Engineer: The target is a VanZ family protein from Chlorobiales, the green sulfur bacteria, and the sequence shown may be only one domain of it. What does the binding site look like?

Analyst: It is mostly the greasy faces of helices, with residues such as target I7, F10, L14, L17, V21, V46, G50 and F53. Near one end, a loop holds target H26, D28, S29, F30 and P31, and the charged target residues K3, D28 and D40 offer polar partners.

Engineer: Here are the two sequences, the second being a 65-residue minibinder.

Target: MSKKFWINQFPAILAALTIFVLSSIHGDSFPKVESMFAMDKLVHSVMYAGFTFVINHAFYHQNRYSYLKQNWIICSMLAAILFGISDETHQFFVPHRSCDVMDLNADLLGIFFATFVFWRFPTKKI

Starting binder: DEELLFKFQFNQIKTLIKVLKVHKKLEKVKGKDKKKEKKHPKELQFLKILAAFQQLFIVGFYINN

Analyst: Every structure and every verdict on binding discussed here comes from computation; nothing has been measured. The starting binder lays two helices on the site. Helix 1 runs from binder E2, near target K3, to binder E27, near the loop. Helix 2 runs back from binder P41, at the loop, to binder Y62 and I63. This design is the first running best.

Engineer: Take a mutant with two mutations, Q12L in the middle of helix 1 and V59Y late in helix 2. How does it fare?

Analyst: It ranks lower than the running best. Binder L12 still touches target L14, as Q12 did. Binder V59 sat against target G50 and F53; Y59 touches G50 and V54 and hydrogen-bonds to the backbone of F51. Meanwhile binder Q55 loses its contact and hydrogen bond at G50. The larger tyrosine may crowd that patch, but the two mutations can't be separated here.

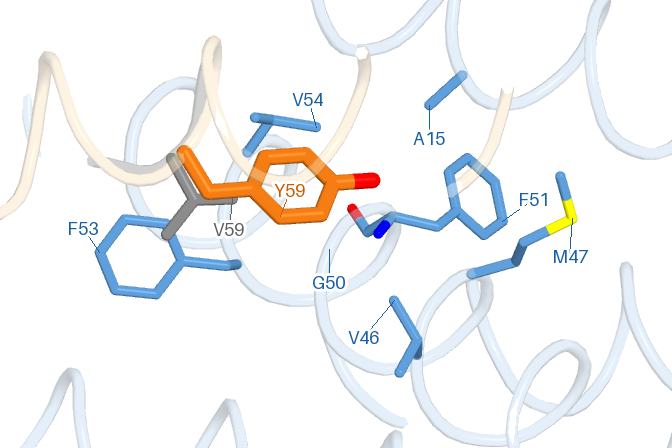
V59Y in the binder, with the old side chain gray, the new one orange and target residues including G50, F51, F53 and V54 blue. Each close-up shows one of several predicted models, with close polar atoms joined by dashes; some don't hold up in repeat predictions, and the text doesn't count them.

Engineer: With the starting design still the running best, what does E27Q do at the end of helix 1?

Analyst: It is predicted to be neutral. Binder E27 hydrogen-bonds to target H26 but sits close to target D28, which is also negative. Q27 removes that repulsion and keeps only slight contact with H26 and S29. Perhaps losing the bond and losing the repulsion roughly cancel.

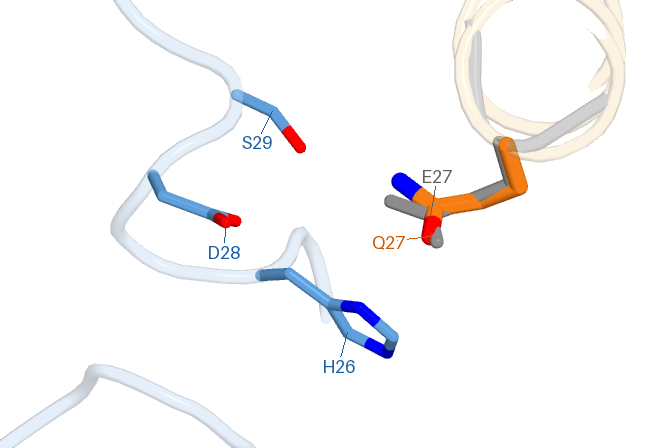
E27Q in the binder, shown beside target H26, D28 and S29.

Engineer: The next mutant pairs Q9M, early in helix 1, with K42F, at the start of helix 2. Where does it rank?

Analyst: Higher, so both mutations are carried forward. Binder Q9 touched target F10 and L14 and hydrogen-bonded to the backbone of W6. M9 gives up that bond and touches F10, P11 and L14. Binder K42 had little contact with target P31, whereas F42 rests against it. Both changes put a nonpolar side chain on a nonpolar surface, which probably helps, though the pair doesn't show how much each contributes.

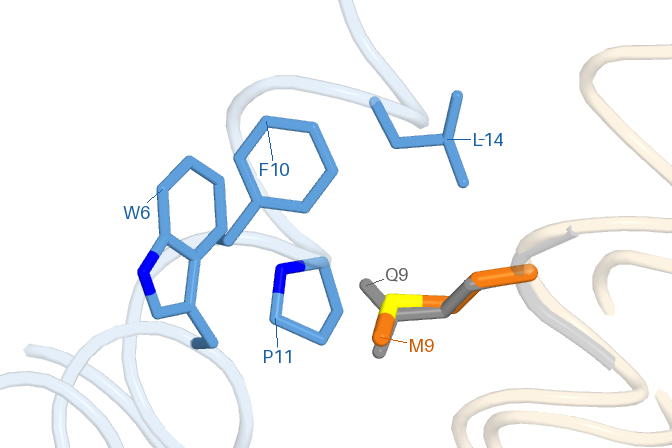
Q9M in the binder, shown with target W6, F10, P11 and L14.

Engineer: On that new running best, what about P41K, the neighbor of F42 at the start of helix 2?

Analyst: Computed binding goes up, and K41 joins the running best. Binder P41 already touched target S29, F30 and P31. K41 keeps all three and adds a hydrogen bond to the backbone of target D28. That bond is the visible difference, but this mutant alone can't prove it is the cause.

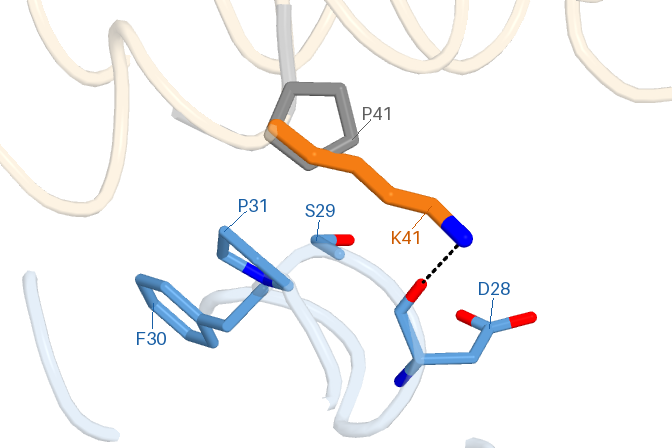
P41K in the binder, shown with target D28, S29, F30 and P31.

Engineer: Position 9 now holds methionine. What does M9Y do?

Analyst: This one is predicted to be deleterious, so M9 stays. Binder Y9 holds on to target F10, P11 and L14, and even regains a hydrogen bond to the backbone of W6. Elsewhere, binder Q55 loses its bond to the backbone of G50. The bulkier, more rigid ring may fit less easily than methionine, and the extra bond evidently doesn't make up for it.

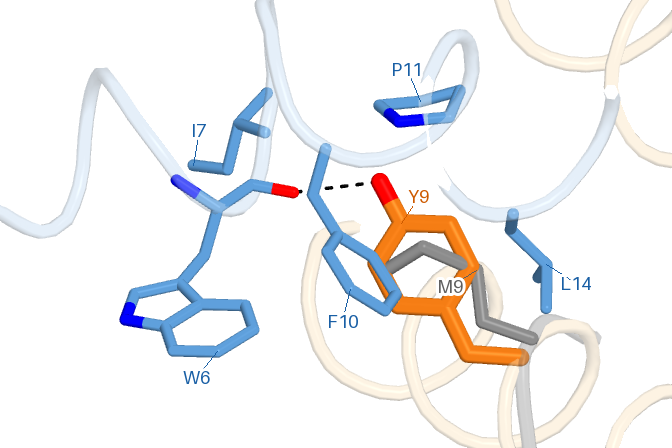
M9Y in the binder, shown with target W6, F10, P11 and L14.

Engineer: Consider A51V and F61R together, one in the middle of helix 2 and the other near its end.

Analyst: The pair ranks lower than the running best. Binder A51 only grazed target T18, L22 and M47; V51 presses on M47. Binder F61 rested on target I126, and R61 has no steady partner. Several helix 1 contacts also go, among them binder Q12 with target L14. Trading a greasy ring for a charge at a greasy contact is a likely cost, but A51V may share the blame.

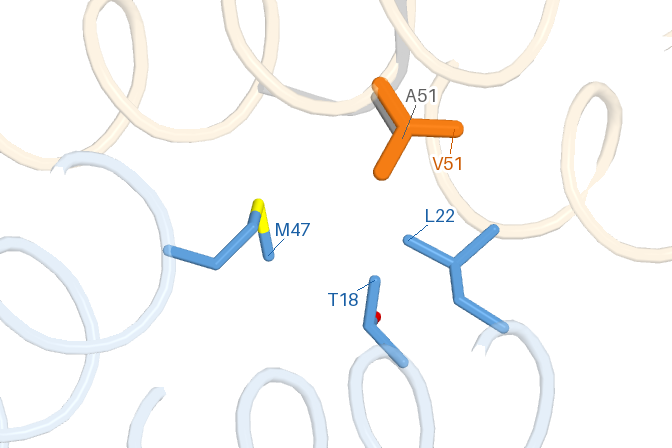
A51V in the binder, shown with target T18, L22 and M47.

Engineer: What if both aromatics change, with F6Y near the start of helix 1 and F61W near the end of helix 2?

Analyst: Computed binding goes down. Binder F6 lay against target W6 and I7, and Y6 keeps only I7. Binder W61 holds target I126 and adds I7, so contact isn't lost there. The added polar group on Y6 may suit this greasy spot poorly, though the mutant doesn't isolate it.

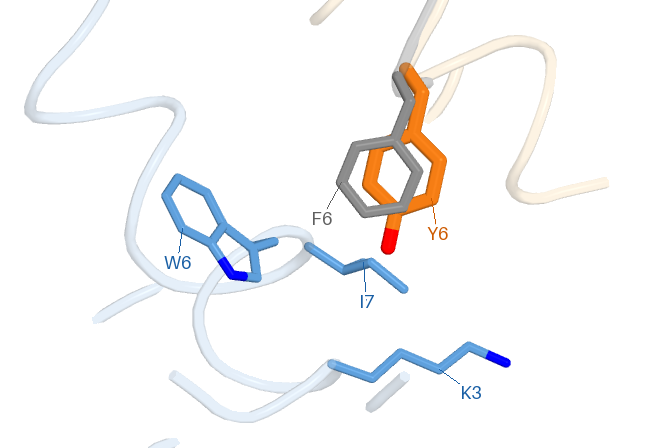
F6Y in the binder, shown with target K3, W6 and I7.

Engineer: E27Q was tried on the starting design. Does it behave differently on the present running best?

Analyst: No, it is neutral again. Binder E27 still pairs a hydrogen bond to target H26 with an awkward closeness to D28, and Q27 again has only light contact with H26 and S29. The same trade-off would explain both results, and E27 stays.

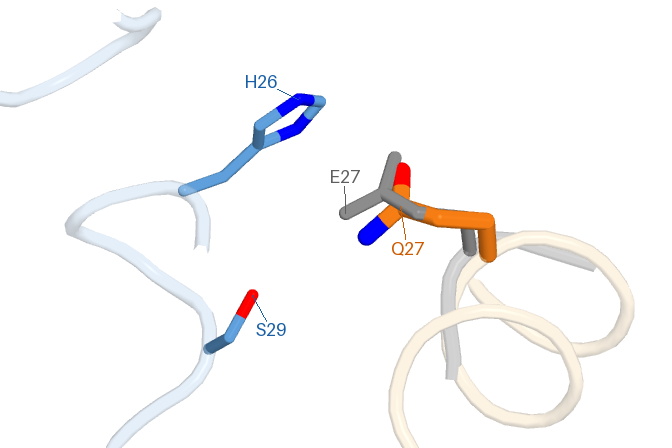
E27Q in the binder, in the later design, shown with target H26 and S29.

Engineer: Now Q45M, in the first half of helix 2, facing target P31 and M36.

Analyst: There is no real change in rank. Binder Q45 touches P31 and M36 and hydrogen-bonds to target D40. M45 keeps both contacts and loses the bond. Methionine's greasier chain may offset the lost polar partner, so the running best keeps Q45.

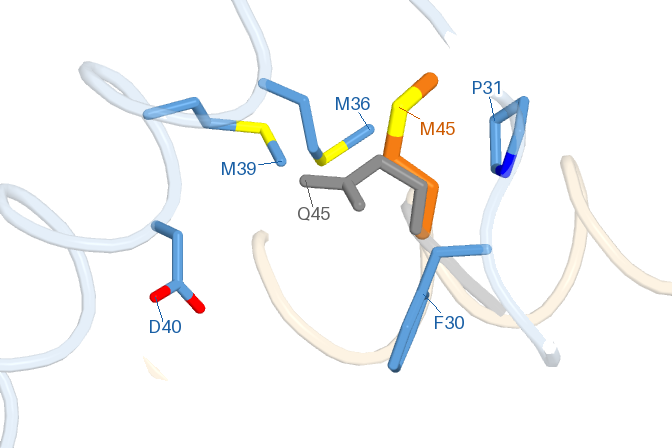
Q45M in the binder, shown with target F30, P31, M36, M39 and D40.

Engineer: How about H40Y, just before helix 2 meets the loop, together with Q55L, farther along the helix?

Analyst: The double mutant scores level with the running best, which stands. Position 40 has no steady target contact with either residue. Binder Q55 touches target G50 and hydrogen-bonds to its backbone; L55 drops the bond and spreads over A15, M47 and G50. Greasy contact may be standing in for the polar one.

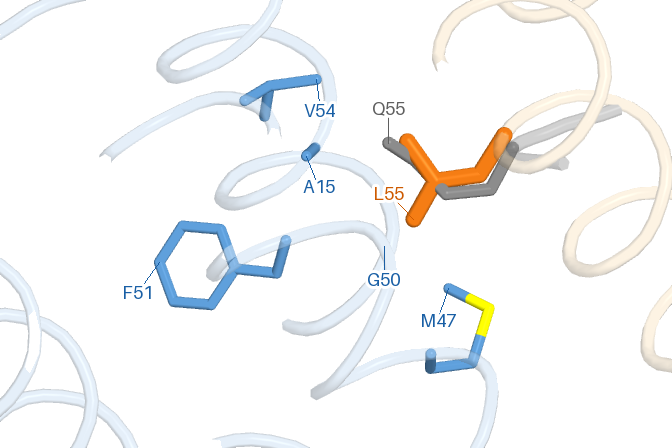
Q55L in the binder, shown with target A15, M47, G50, F51 and V54.

Engineer: Back on helix 1, what happens with F6H and L20I together?

Analyst: They are predicted to be deleterious as a pair. Binder F6 touched target W6 and I7; H6 touches W6, with a hydrogen bond, but leaves I7. Binder L20 rested on target V21, and I20 hardly reaches it. Less greasy contact at both places is a plausible reason, with the shares unknown.

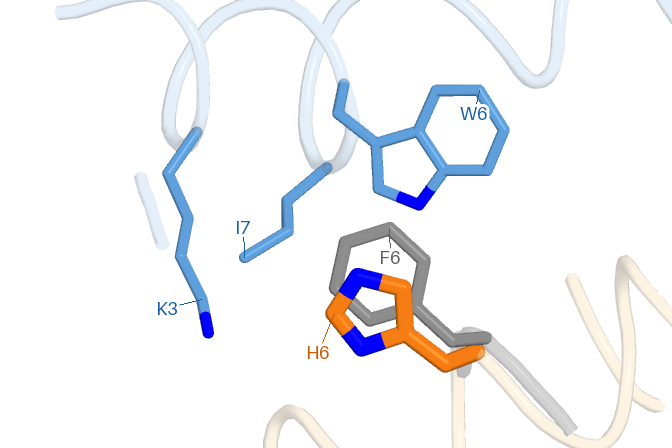
F6H in the binder, shown with target K3, W6 and I7.

Engineer: Position 12 came up earlier as part of a pair. What does Q12H do alone?

Analyst: It ranks lower. Binder Q12 touches target L14, while H12 touches L14 and T18 and hydrogen-bonds to T18. On paper that is more contact, so the contacts don't explain the drop. Q12 stays.

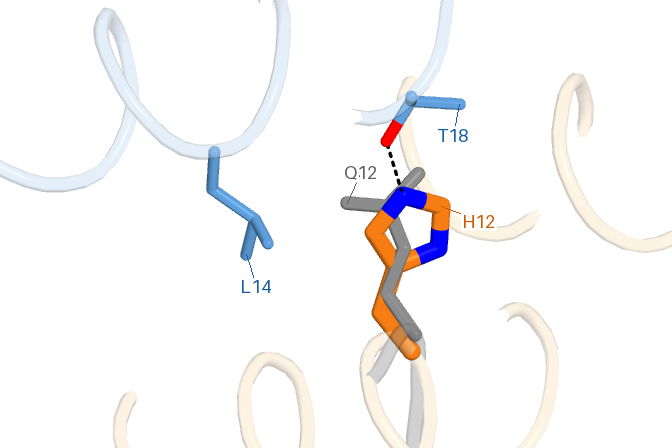
Q12H in the binder, shown with target L14 and T18.

Engineer: Then F42M at the start of helix 2, with V59M near its end?

Analyst: Computed binding falls. Binder M42 still touches target P31, as F42 did. M59 keeps target F53 but leaves G50, and binder Q55 loses both its contact and its bond there. A longer side chain at 59 may disturb the snug fit around G50, although F42M can't be ruled out as a contributor.

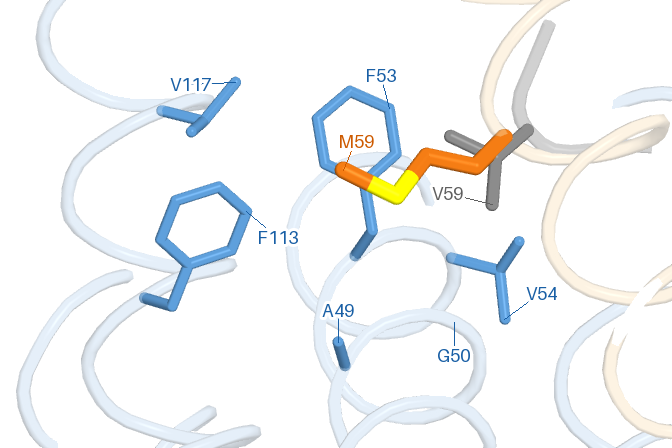
V59M in the binder, shown with target residues including G50, F53 and V54.

Engineer: And I49Y, in the middle of helix 2 and facing target M39?

Analyst: That mutation is predicted to be neutral. Binder I49 touches M39; Y49 touches M39 and V43. In exchange, binder I13 lets go of target L14 and K48 of V43. Gains and losses look balanced, so I49 remains.

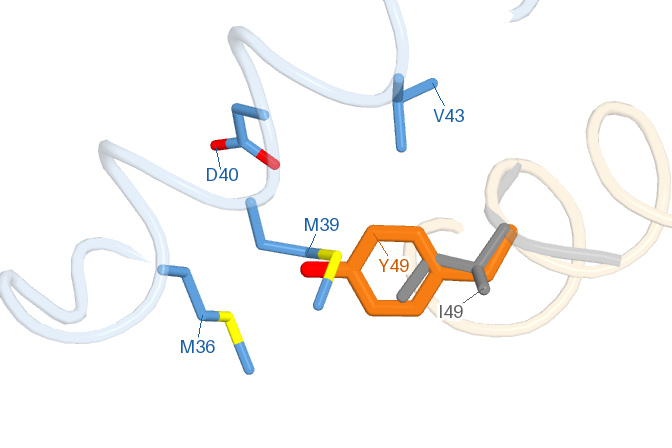
I49Y in the binder, shown with target M36, M39, D40 and V43.

Engineer: What about L44V, near the loop, combined with A52W, deeper in helix 2?

Analyst: This mutant ranks far lower than the running best. Binder L44 sat on target S29 and F30, and V44 barely reaches the loop. Small A52 only brushed target V43, V46 and M47, while W52 pushes against V46 and M47. Binder K41 also loses its bond to the backbone of D28. A large ring replacing a tiny side chain may force the helix away, but the shorter V44 could matter too.

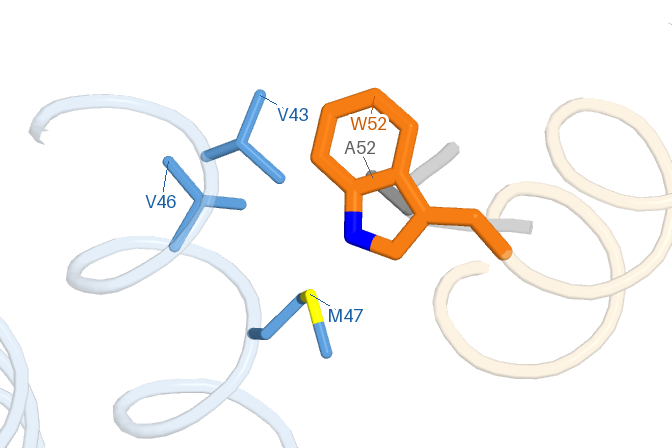
A52W in the binder, shown with target V43, V46 and M47.

Engineer: Does K41I hold up, given that lysine replaced proline there?

Analyst: It does, ranking about the same. Binder I41 keeps target S29, F30 and P31 but lacks K41's bond to the backbone of D28. So that bond is probably not essential, and the earlier gain may owe something to removing proline, which often fits helices poorly. K41 stays.

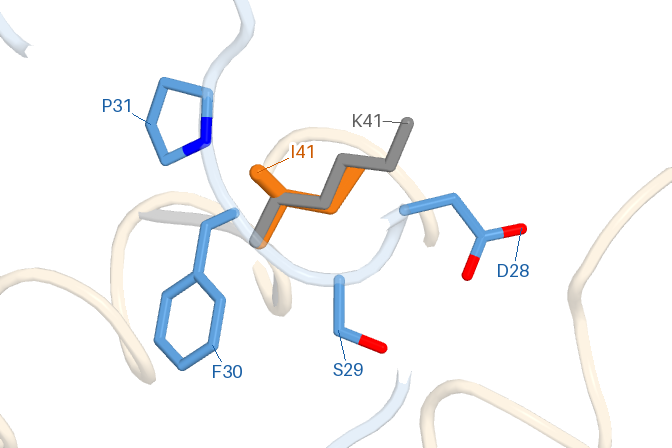
K41I in the binder, shown with target D28, S29, F30 and P31.

Engineer: Which design stands as the overall best?

Analyst: The starting binder with Q9M, K42F and P41K. It is predicted to rank far above the start, with a confident modelled interface.

Final binder: DEELLFKFMFNQIKTLIKVLKVHKKLEKVKGKDKKKEKKHKFELQFLKILAAFQQLFIVGFYINN

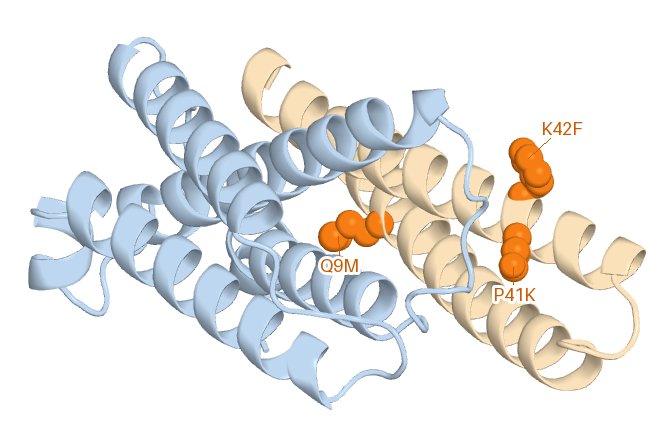
The whole final complex, with the target pale blue, the binder pale orange and the side chains that differ from the start as orange spheres.

Engineer: So what does this target want from a binder?

Analyst: The predictions favor a greasy helix 1 face. Methionine at 9 suits target F10, P11 and L14 better than tyrosine does, and its advantage over glutamine was seen only alongside K42F. Phenylalanine at 6 looks worth keeping against target W6 and I7, since both mutants with a more polar ring there rank lower, each with a second mutation. Glutamine at 12 is best left alone: histidine fails by itself, and leucine failed in a pair.

On helix 2, the loop end favors F42 against target P31 and a residue other than proline at 41, where lysine and isoleucine score alike. Around target G50, compact V59 is the safer choice, as both larger replacements came in losing pairs. Small residues at 51 and 52, L44 and a nonpolar ring at 61 also look prudent, though again only from pairs. Positions 27, 45 and 49 tolerate the changes tried, and 55 appears to accept leucine. What to avoid is bulk where the helices sit close, and the assumption that one more hydrogen bond means better predicted binding: Y9 and H12 each gained one and still ranked lower.